# Substitution variants of an antibody Fv against a MarR family regulator

The target is a MarR family DNA-binding transcriptional regulator from Brevibacillus.

Target sequence: MKLDDAVGFLINNTGRSMTRFLTSAFSHMDVTTEQWSVLKGLEEEDRLTIKELSKRVGKDQANVTRISDLLERKGYLVRQPNPEDKRSSLVCLTEAGREITEQLIPIDEHVHEVALRGISKEEIAFLKQLLSKIRENVNAE

Starting Fv, numbered sequentially along each chain: VH: QVQLQESGPGLVKPSETLSLTCTVSGFSISKFEWHWVRQAPGKGLEWLGVIFPGGTTTYNTPFTSRLTISVDTSKNQFSLKLSSVTAADTAVYYCARLGTSEFDHWGQGTLVTVSS VL: EIVLTQSPDFQSVTPKEKVTITCRASQSIGKILHWYQQKPDQSPKLLIKHATESMSGIPSRFSGSGSGTDFTLTINSLEAEDAATYYCQQMLGGPPTFGQGTKLEIK

Folding the sequences together gives this model.
Amino acid sequence: MKLDDAVGFLINNTGRSMTRFLTSAFSHMDVTTEQWSVLKGLEEEDRLTIKELSKRVGKDQANVTRISDLLERKGYLVRQPNPEDKRSSLVCLTEAGREITEQLIPIDEHVHEVALRGISKEEIAFLKQLLSKIRENVNAE
Amino acid sequence: QVQLQESGPGLVKPSETLSLTCTVSGFSISKFEWHWVRQAPGKGLEWLGVIFPGGTTTYNTPFTSRLTISVDTSKNQFSLKLSSVTAADTAVYYCARLGTSEFDHWGQGTLVTVSS
Amino acid sequence: EIVLTQSPDFQSVTPKEKVTITCRASQSIGKILHWYQQKPDQSPKLLIKHATESMSGIPSRFSGSGSGTDFTLTINSLEAEDAATYYCQQMLGGPPTFGQGTKLEIK
Repeated sequence: MKLDDAVGFLINNTGRSMTRFLTSAFSHMDVTTEQWSVLKGLEEEDRLTIKELSKRVGKDQANVTRISDLLERKGYLVRQPNPEDKRSSLVCLTEAGREITEQLIPIDEHVHEVALRGISKEEIAFLKQLLSKIRENVNAE
Repeated sequence: QVQLQESGPGLVKPSETLSLTCTVSGFSISKFEWHWVRQAPGKGLEWLGVIFPGGTTTYNTPFTSRLTISVDTSKNQFSLKLSSVTAADTAVYYCARLGTSEFDHWGQGTLVTVSS
Repeated sequence: EIVLTQSPDFQSVTPKEKVTITCRASQSIGKILHWYQQKPDQSPKLLIKHATESMSGIPSRFSGSGSGTDFTLTINSLEAEDAATYYCQQMLGGPPTFGQGTKLEIK
């Protein structure tokens, strides 16, 4: 099987191309694309444990902890006591974190609009279903 | 209500450092990002740089070697220092707050003249 | 860097007429384009954000349109107080940039 025929290789290359484009679009901001994924995860559902946030953004817990520490030093998130489990903490957006996230959302939306140019709504919906199924298959293992 | 006010010397000699302060009222300076924009007489607006809540700065490319933006949270102020000035740095200097991607609050501006 | 080119640079206009100012971006910026009014010896004032959203307190005669690379500020019935310089501004990646300005004068 040639590399161009391997679905896994194509997915990974596409992901890297998307990341490079997004990195360029963020070039004047003080937030990396990895930090953006954590901010966006919390914007969608705030007050998460590291474990919950890691699952949401698709990164291991050590990586999410490192990113969260960086974002906390920048003033974009804080940790608060978890009333459901005193041995863990909740990661929460600050007001500054919400503000920077709101600035980045339109940029991220523009990047996706460019990437999906010339692809129909039906094709996009089908692509999302296929990617979701692939993820379910590999995560069941 | 957010208000921004620039202050500093209106006259600076060539090769010296231009230094301005923006005093912010109505908001805590530590929660937002703060920008400097300038306008040479009869010319358009030129973005200089920004300071983010955590203290990170980003400067427009022509100014990276000469510009320093800093914050003093105890005074709710942020500052601009531009070193090695020339007559080309004569301008009205504005401080501004960024909303989502628009400058929604501006100071009144202060003219700085670079002259011998 | 994204370059914004305004047209015209200068226009002498009659009160009550419709005025159209254009801003063209060197690459697509979606709707991340803002319009400012600057009267002599004053700071810029935000009129329109995100290409079409009028700020609170801005007269209804001001409107914005466009997306991508081509944007328009329209003043439907010009008043004498609208004599000013108008700037477009973008903030999609890279540094924020401004158009060169459009000066309107009343005949």

All structures and substitution effects are computational predictions, not measurements.

## 1. VH Gly54→Tyr + VL Met91→Thr

Against the target, VH Gly54→Tyr + VL Met91→Thr makes for a far worse predicted binder than the starting design. Originally, VH Gly54 in CDR-H2 forms a backbone-to-backbone hydrogen bond with target Lys74, and VL Met91 in CDR-L3 rests against target His28. The variant cannot be placed reliably, so its contacts are unknown.

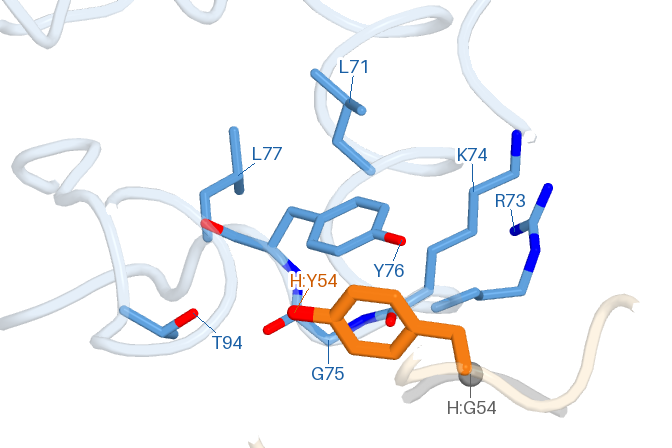
VH Gly54→Tyr overlaid on the earlier pose near target Lys74 and Tyr76, with the old residue gray, the new orange and the target blue. Each close-up shows one of several predicted models, with close polar atoms joined by dashes; a bond that most other predictions lack is treated as absent in the text.

## 2. VH Gly99→Leu + VL Ser28→Phe

Variant VH Gly99→Leu + VL Ser28→Phe is predicted to be strongly affinity-lowering. Both original residues form backbone hydrogen bonds, VH Gly99 in CDR-H3 with target Gln103 and VL Ser28 in CDR-L1 with target His110. Bulky side chains might obstruct these close approaches, but the variant's pose is too uncertain to tell.

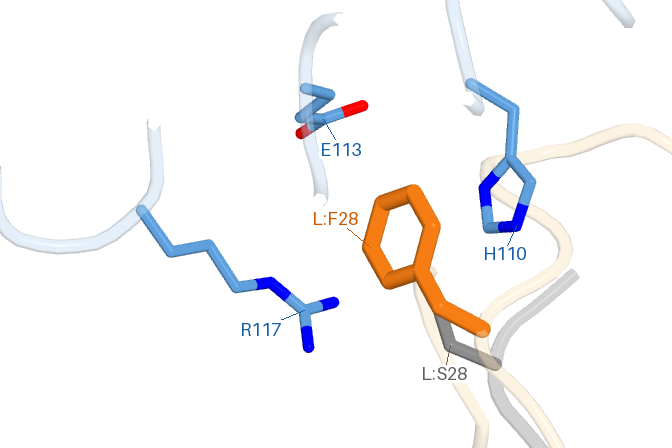
VL Ser28→Phe near target His110, Glu113 and Arg117.

## 3. VL Gly94→Asn

With VL Gly94→Asn, predicted binding deteriorates sharply relative to the starting design. The backbone of this CDR-L3 glycine hydrogen-bonds to target Ser27, and no dependable pose emerges for the variant. The loop may need a conformation or a tight fit that favors glycine.

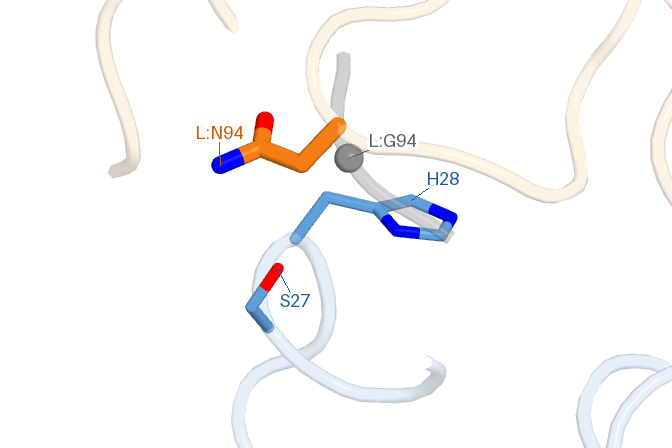
VL Gly94→Asn beside target Ser27 and His28.

## 4. VL Ile32→Val

VL Ile32→Val appears to impair modelled binding severely. The CDR-L1 isoleucine lies against Pro106 and Ile107 on a target helix. Valine is one carbon smaller and may cover this hydrophobic patch poorly, although its contacts cannot be assigned with confidence.

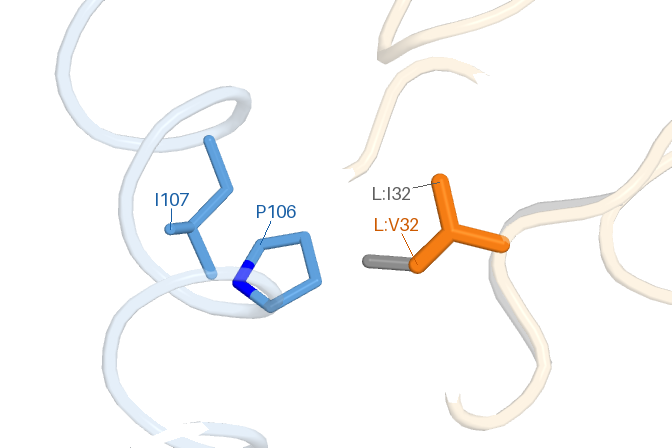
VL Ile32→Val with target Pro106 and Ile107.

## 5. VH Lys31→Ser + VH Leu98→Ile

VH Lys31→Ser + VH Leu98→Ile makes for a better predicted binder and is carried forward. In CDR-H1, the lysine's salt bridge with target Glu95 gives way to a serine that hydrogen-bonds to and packs against the same residue. VH residue 98 only grazes target Gln103 before and after, and VH Gly99 loses its backbone bond to that glutamine. A short polar group may suit target Glu95 better than a flexible lysine, but neither substitution is tested alone.

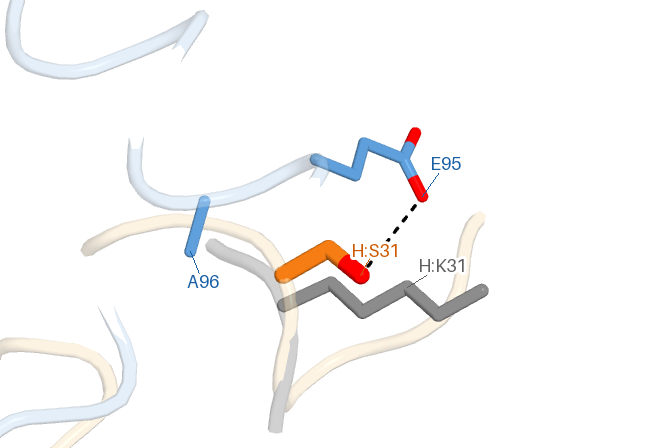
VH Lys31→Ser near target Glu95 and Ala96.

## 6. VH Phe52→His + VH Gly99→Ala

Variant VH Phe52→His + VH Gly99→Ala is computed to be strongly affinity-lowering. In CDR-H2, VH Phe52 covers target Met29, Asp30 and Ile100, whereas the more polar histidine retains only the aspartate. VH Ala99 brushes target Glu99 as well as Gln103. Lost hydrophobic packing is a plausible cause, though the alanine may contribute.

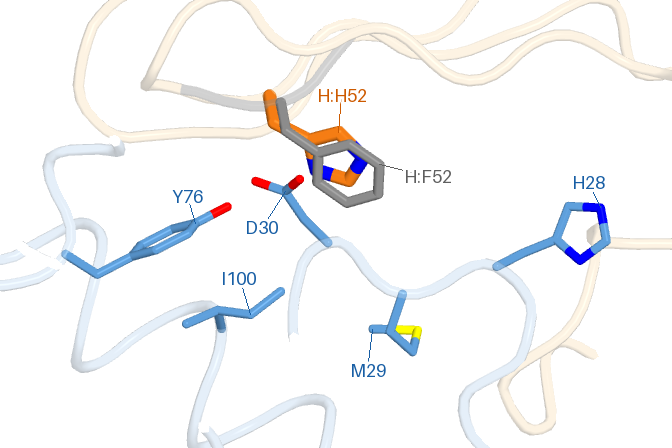
VH Phe52→His among target Met29, Asp30 and Ile100.

## 7. VH Glu33→Arg + VL Leu92→Ala

With VH Glu33→Arg + VL Leu92→Ala, predicted binding deteriorates relative to the best design so far. The CDR-H1 arginine keeps the glutamate's hydrogen bond to target Gln103 and adds packing there and against target Ile100. VH Thr58 also gains a bond to the backbone of target His28. However, VL Ala92 scarcely reaches target Ile107 and His110, which the leucine covers. That loss may outweigh the gains, or the charge reversal may itself be unfavorable.

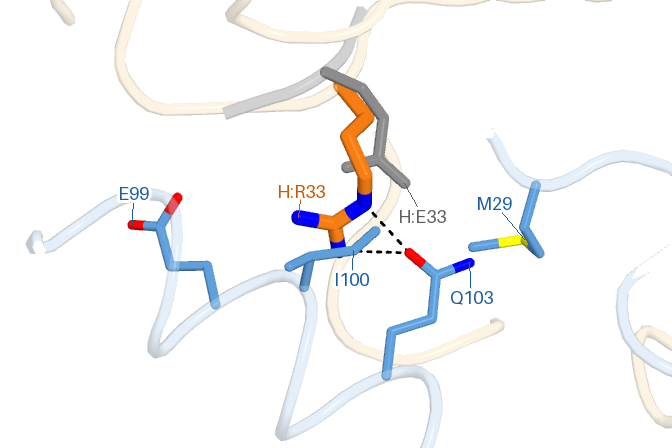
VH Glu33→Arg near target Ile100 and Gln103.

## 8. VH Ser31→Asp + VH Gly99→Leu

VH Ser31→Asp + VH Gly99→Leu appears to impair predicted binding. The aspartate still meets target Glu95 but loses the serine's hydrogen bond and brings like charges together. VH Leu99 makes only marginal contact with target Glu99 and Gln103, and VL Gly30 loses a backbone bond to target His110. The penalty is smaller than in variant 2, which shares the leucine, hinting that VL Phe28 contributes there.

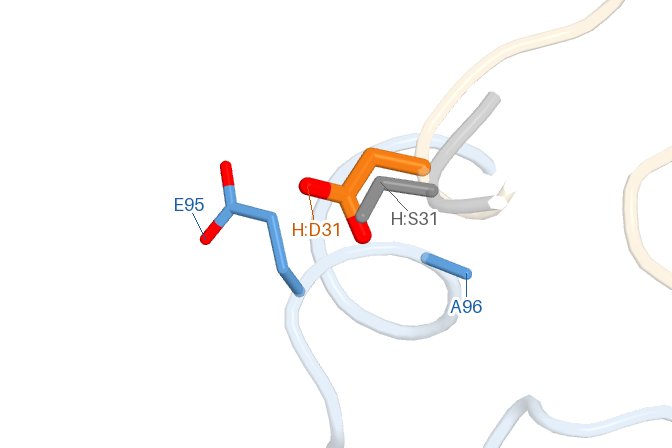
VH Ser31→Asp beside target Glu95 and Ala96.

## 9. VH Ser31→Asn + VH Phe52→Val

VH Ser31→Asn + VH Phe52→Val makes for a far worse predicted binder. It replaces both the serine bonded to target Glu95 and the ring spanning target Met29, Asp30 and Ile100, and yields no trustworthy pose. Together with variant 6, this suggests a need for the phenyl ring, without isolating it.

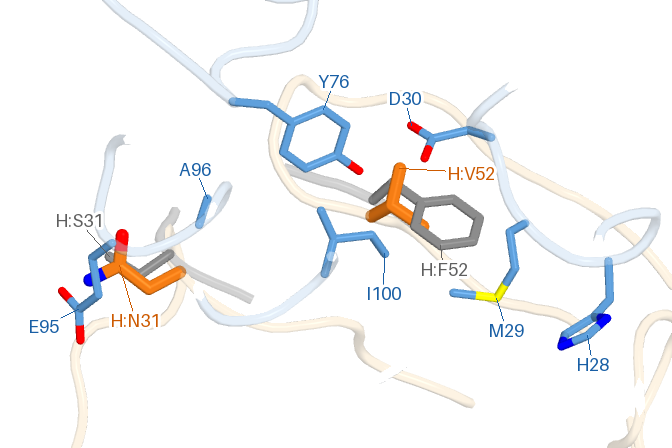
VH Ser31→Asn + VH Phe52→Val overlaid on the earlier pose near target Met29, Asp30, Glu95 and Ile100.

## 10. VL Leu92→His

Variant VL Leu92→His is predicted to be strongly affinity-lowering. The CDR-L3 leucine sits against target Ile107 and His110, while the histidine's placement is uncertain. A rigid, polar ring probably suits this surface poorly, and variant 7 is also consistent with a need for aliphatic bulk.

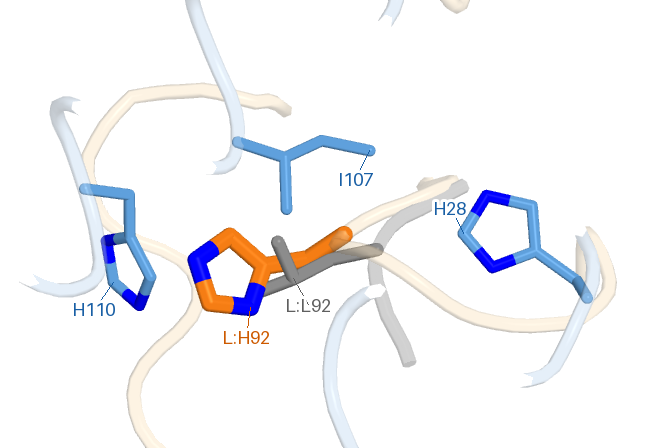
VL Leu92→His overlaid on the earlier pose near target His28, Ile107 and His110.

## 11. VH Glu33→Asp

With VH Glu33→Asp, predicted binding improves, and the substitution joins those of variant 5 in the best design so far. Aspartate keeps both the charge and the hydrogen bond to target Gln103, while VH Thr100 gains packing against target Pro106. The shorter side chain may let the heavy-chain loops settle closer to this helix.

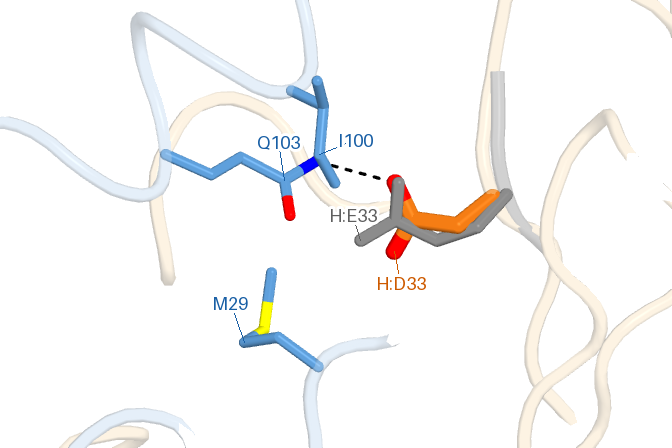
VH Glu33→Asp with target Met29, Ile100 and Gln103.

## 12. VL Ile29→Val + VL Gly94→Arg

VL Ile29→Val + VL Gly94→Arg appears to impair computed binding severely. VL residue 29 only skims target His110 in either form. The backbone of VL Gly94, now bonded to target His28, loses that bond as arginine packs against target Ser27 and His28. VL Ser28 also loses its bond to target His110, although VH Thr56 gains one to target Asp30. Variant 3 makes the glycine replacement the likelier cause.

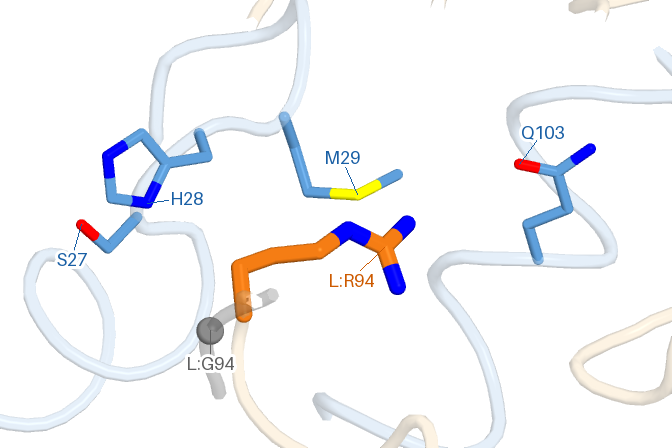
VL Gly94→Arg near target Ser27, His28 and Met29.

## 13. VL Gly93→His

VL Gly93→His makes for a worse predicted binder. Where this CDR-L3 glycine makes only light contacts, histidine packs against target Phe21, Ser24 and Ala25 and hydrogen-bonds to the serine. VL Gly94 gains a backbone bond with target Ala25, but VL Ile32 loses its packing against target Pro106. The added contacts may come at the cost of shifting the light chain off that hydrophobic patch.

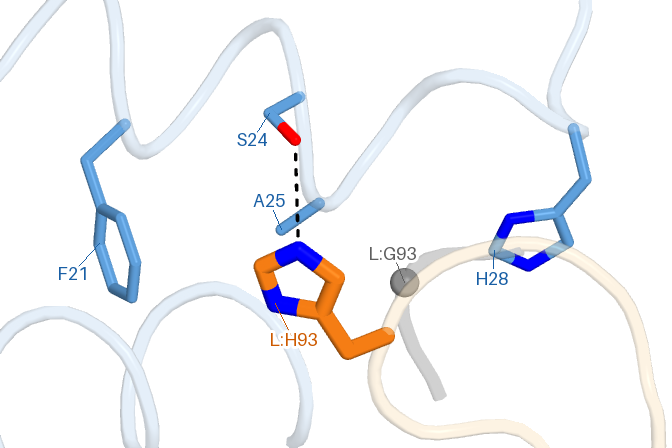
VL Gly93→His beside target Phe21, Ser24 and Ala25.

## 14. VL Gly94→Gln

Variant VL Gly94→Gln is modelled as strongly affinity-lowering. Like arginine, glutamine trades the backbone hydrogen bond to target His28 for packing against target Ser27 and His28. Variants with asparagine, arginine and glutamine here all fare badly, suggesting that side-chain contact cannot replace glycine's close approach to this target loop.

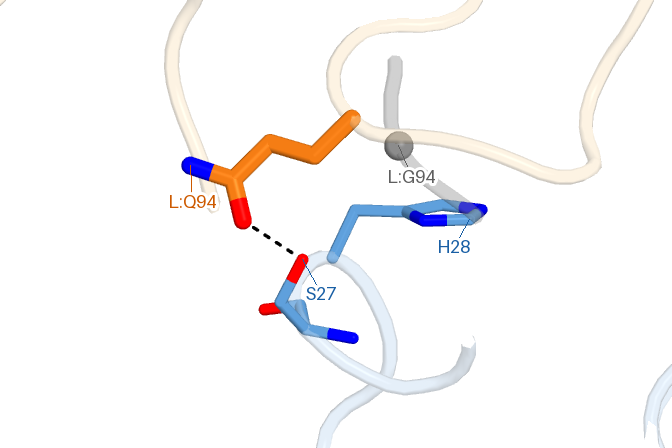
VL Gly94→Gln with target Ser27 and His28.

## 15. VH Thr100→Asn

With VH Thr100→Asn, predicted binding deteriorates relative to the best design so far. This CDR-H3 position exchanges packing against target Pro106 for a hydrogen bond to the backbone of target Glu102. Threonine's methyl group probably suits the proline ring, whereas the new polar bond must compete with water.

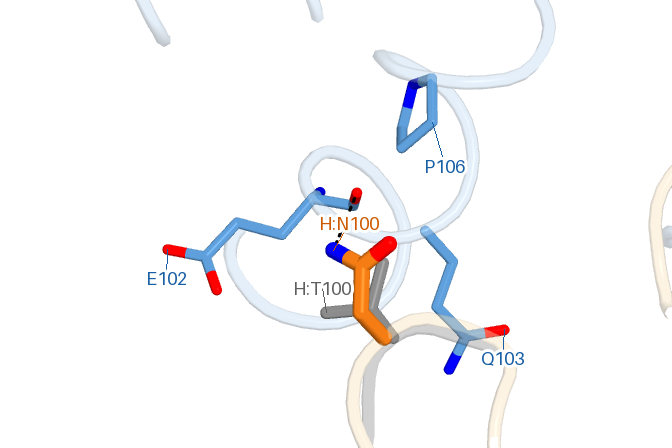
VH Thr100→Asn near target Glu102, Gln103 and Pro106.

## 16. VH Asp33→Thr + VH Thr58→His

VH Asp33→Thr + VH Thr58→His appears to improve predicted binding, and both substitutions are kept. VH Thr33 preserves the hydrogen bond to target Gln103 without a charge. In CDR-H2, VH His58 lies against target His28 as the threonine does, but bonds to the backbone of target Met29 instead of His28. VH Phe52 gains packing against target His28, while VH Gly54 loses its bond with target Lys74 and VL Leu92 its packing against target Ile107. A snugger fit around the target loop may explain the gain, which cannot be assigned to either substitution alone.

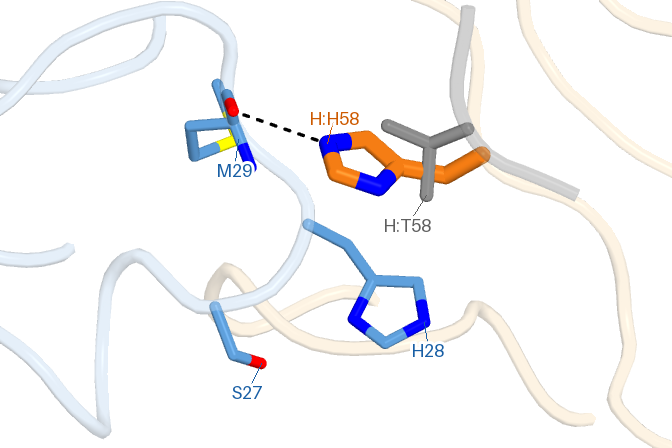
VH Thr58→His beside target Ser27, His28 and Met29.

## Final design and interface preferences

Variant 16 is the best overall and is predicted to bind far better than the starting design. It carries VH Lys31→Ser + VH Glu33→Thr + VH Thr58→His + VH Leu98→Ile, with VL unchanged, and its interface is modelled with confidence.

Final Fv: VH: QVQLQESGPGLVKPSETLSLTCTVSGFSISSFTWHWVRQAPGKGLEWLGVIFPGGTTHYNTPFTSRLTISVDTSKNQFSLKLSSVTAADTAVYYCARIGTSEFDHWGQGTLVTVSS VL: EIVLTQSPDFQSVTPKEKVTITCRASQSIGKILHWYQQKPDQSPKLLIKHATESMSGIPSRFSGSGSGTDFTLTINSLEAEDAATYYCQQMLGGPPTFGQGTKLEIK

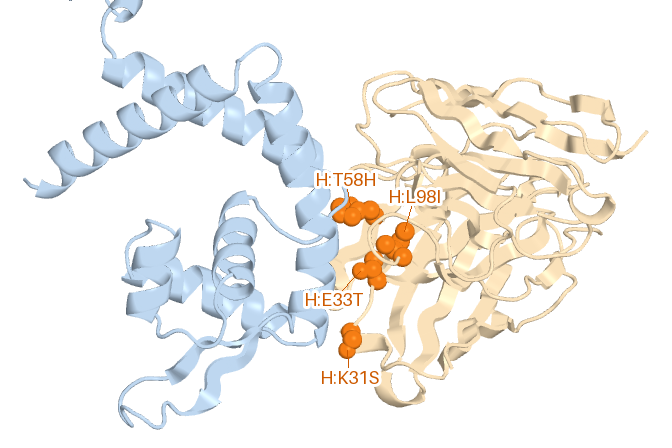
The final complex, with the target pale blue, the binder pale orange and side chains that differ from the start as orange spheres.

Around the target loop from Ser27 to Asp30, the predictions favor a phenyl ring at VH 52, hydrogen-bonding side chains at VH 56 and 58, and glycines at VL 93 and 94. Along the target helix bearing Pro106 and His110, they favor nonpolar packing from VL Ile32, VL Leu92 and VH Thr100. Short hydrogen-bonding residues at VH 31 and 33 suit target Glu95 and Gln103, respectively, and neither needs a charge.

The predictions disfavor large side chains in place of the CDR-L3 glycines, and smaller or more polar residues at the hydrophobic contacts. Paired substitutions also argue, less firmly, against an acid facing target Glu95 and against bulk at VH 99 or VL 28.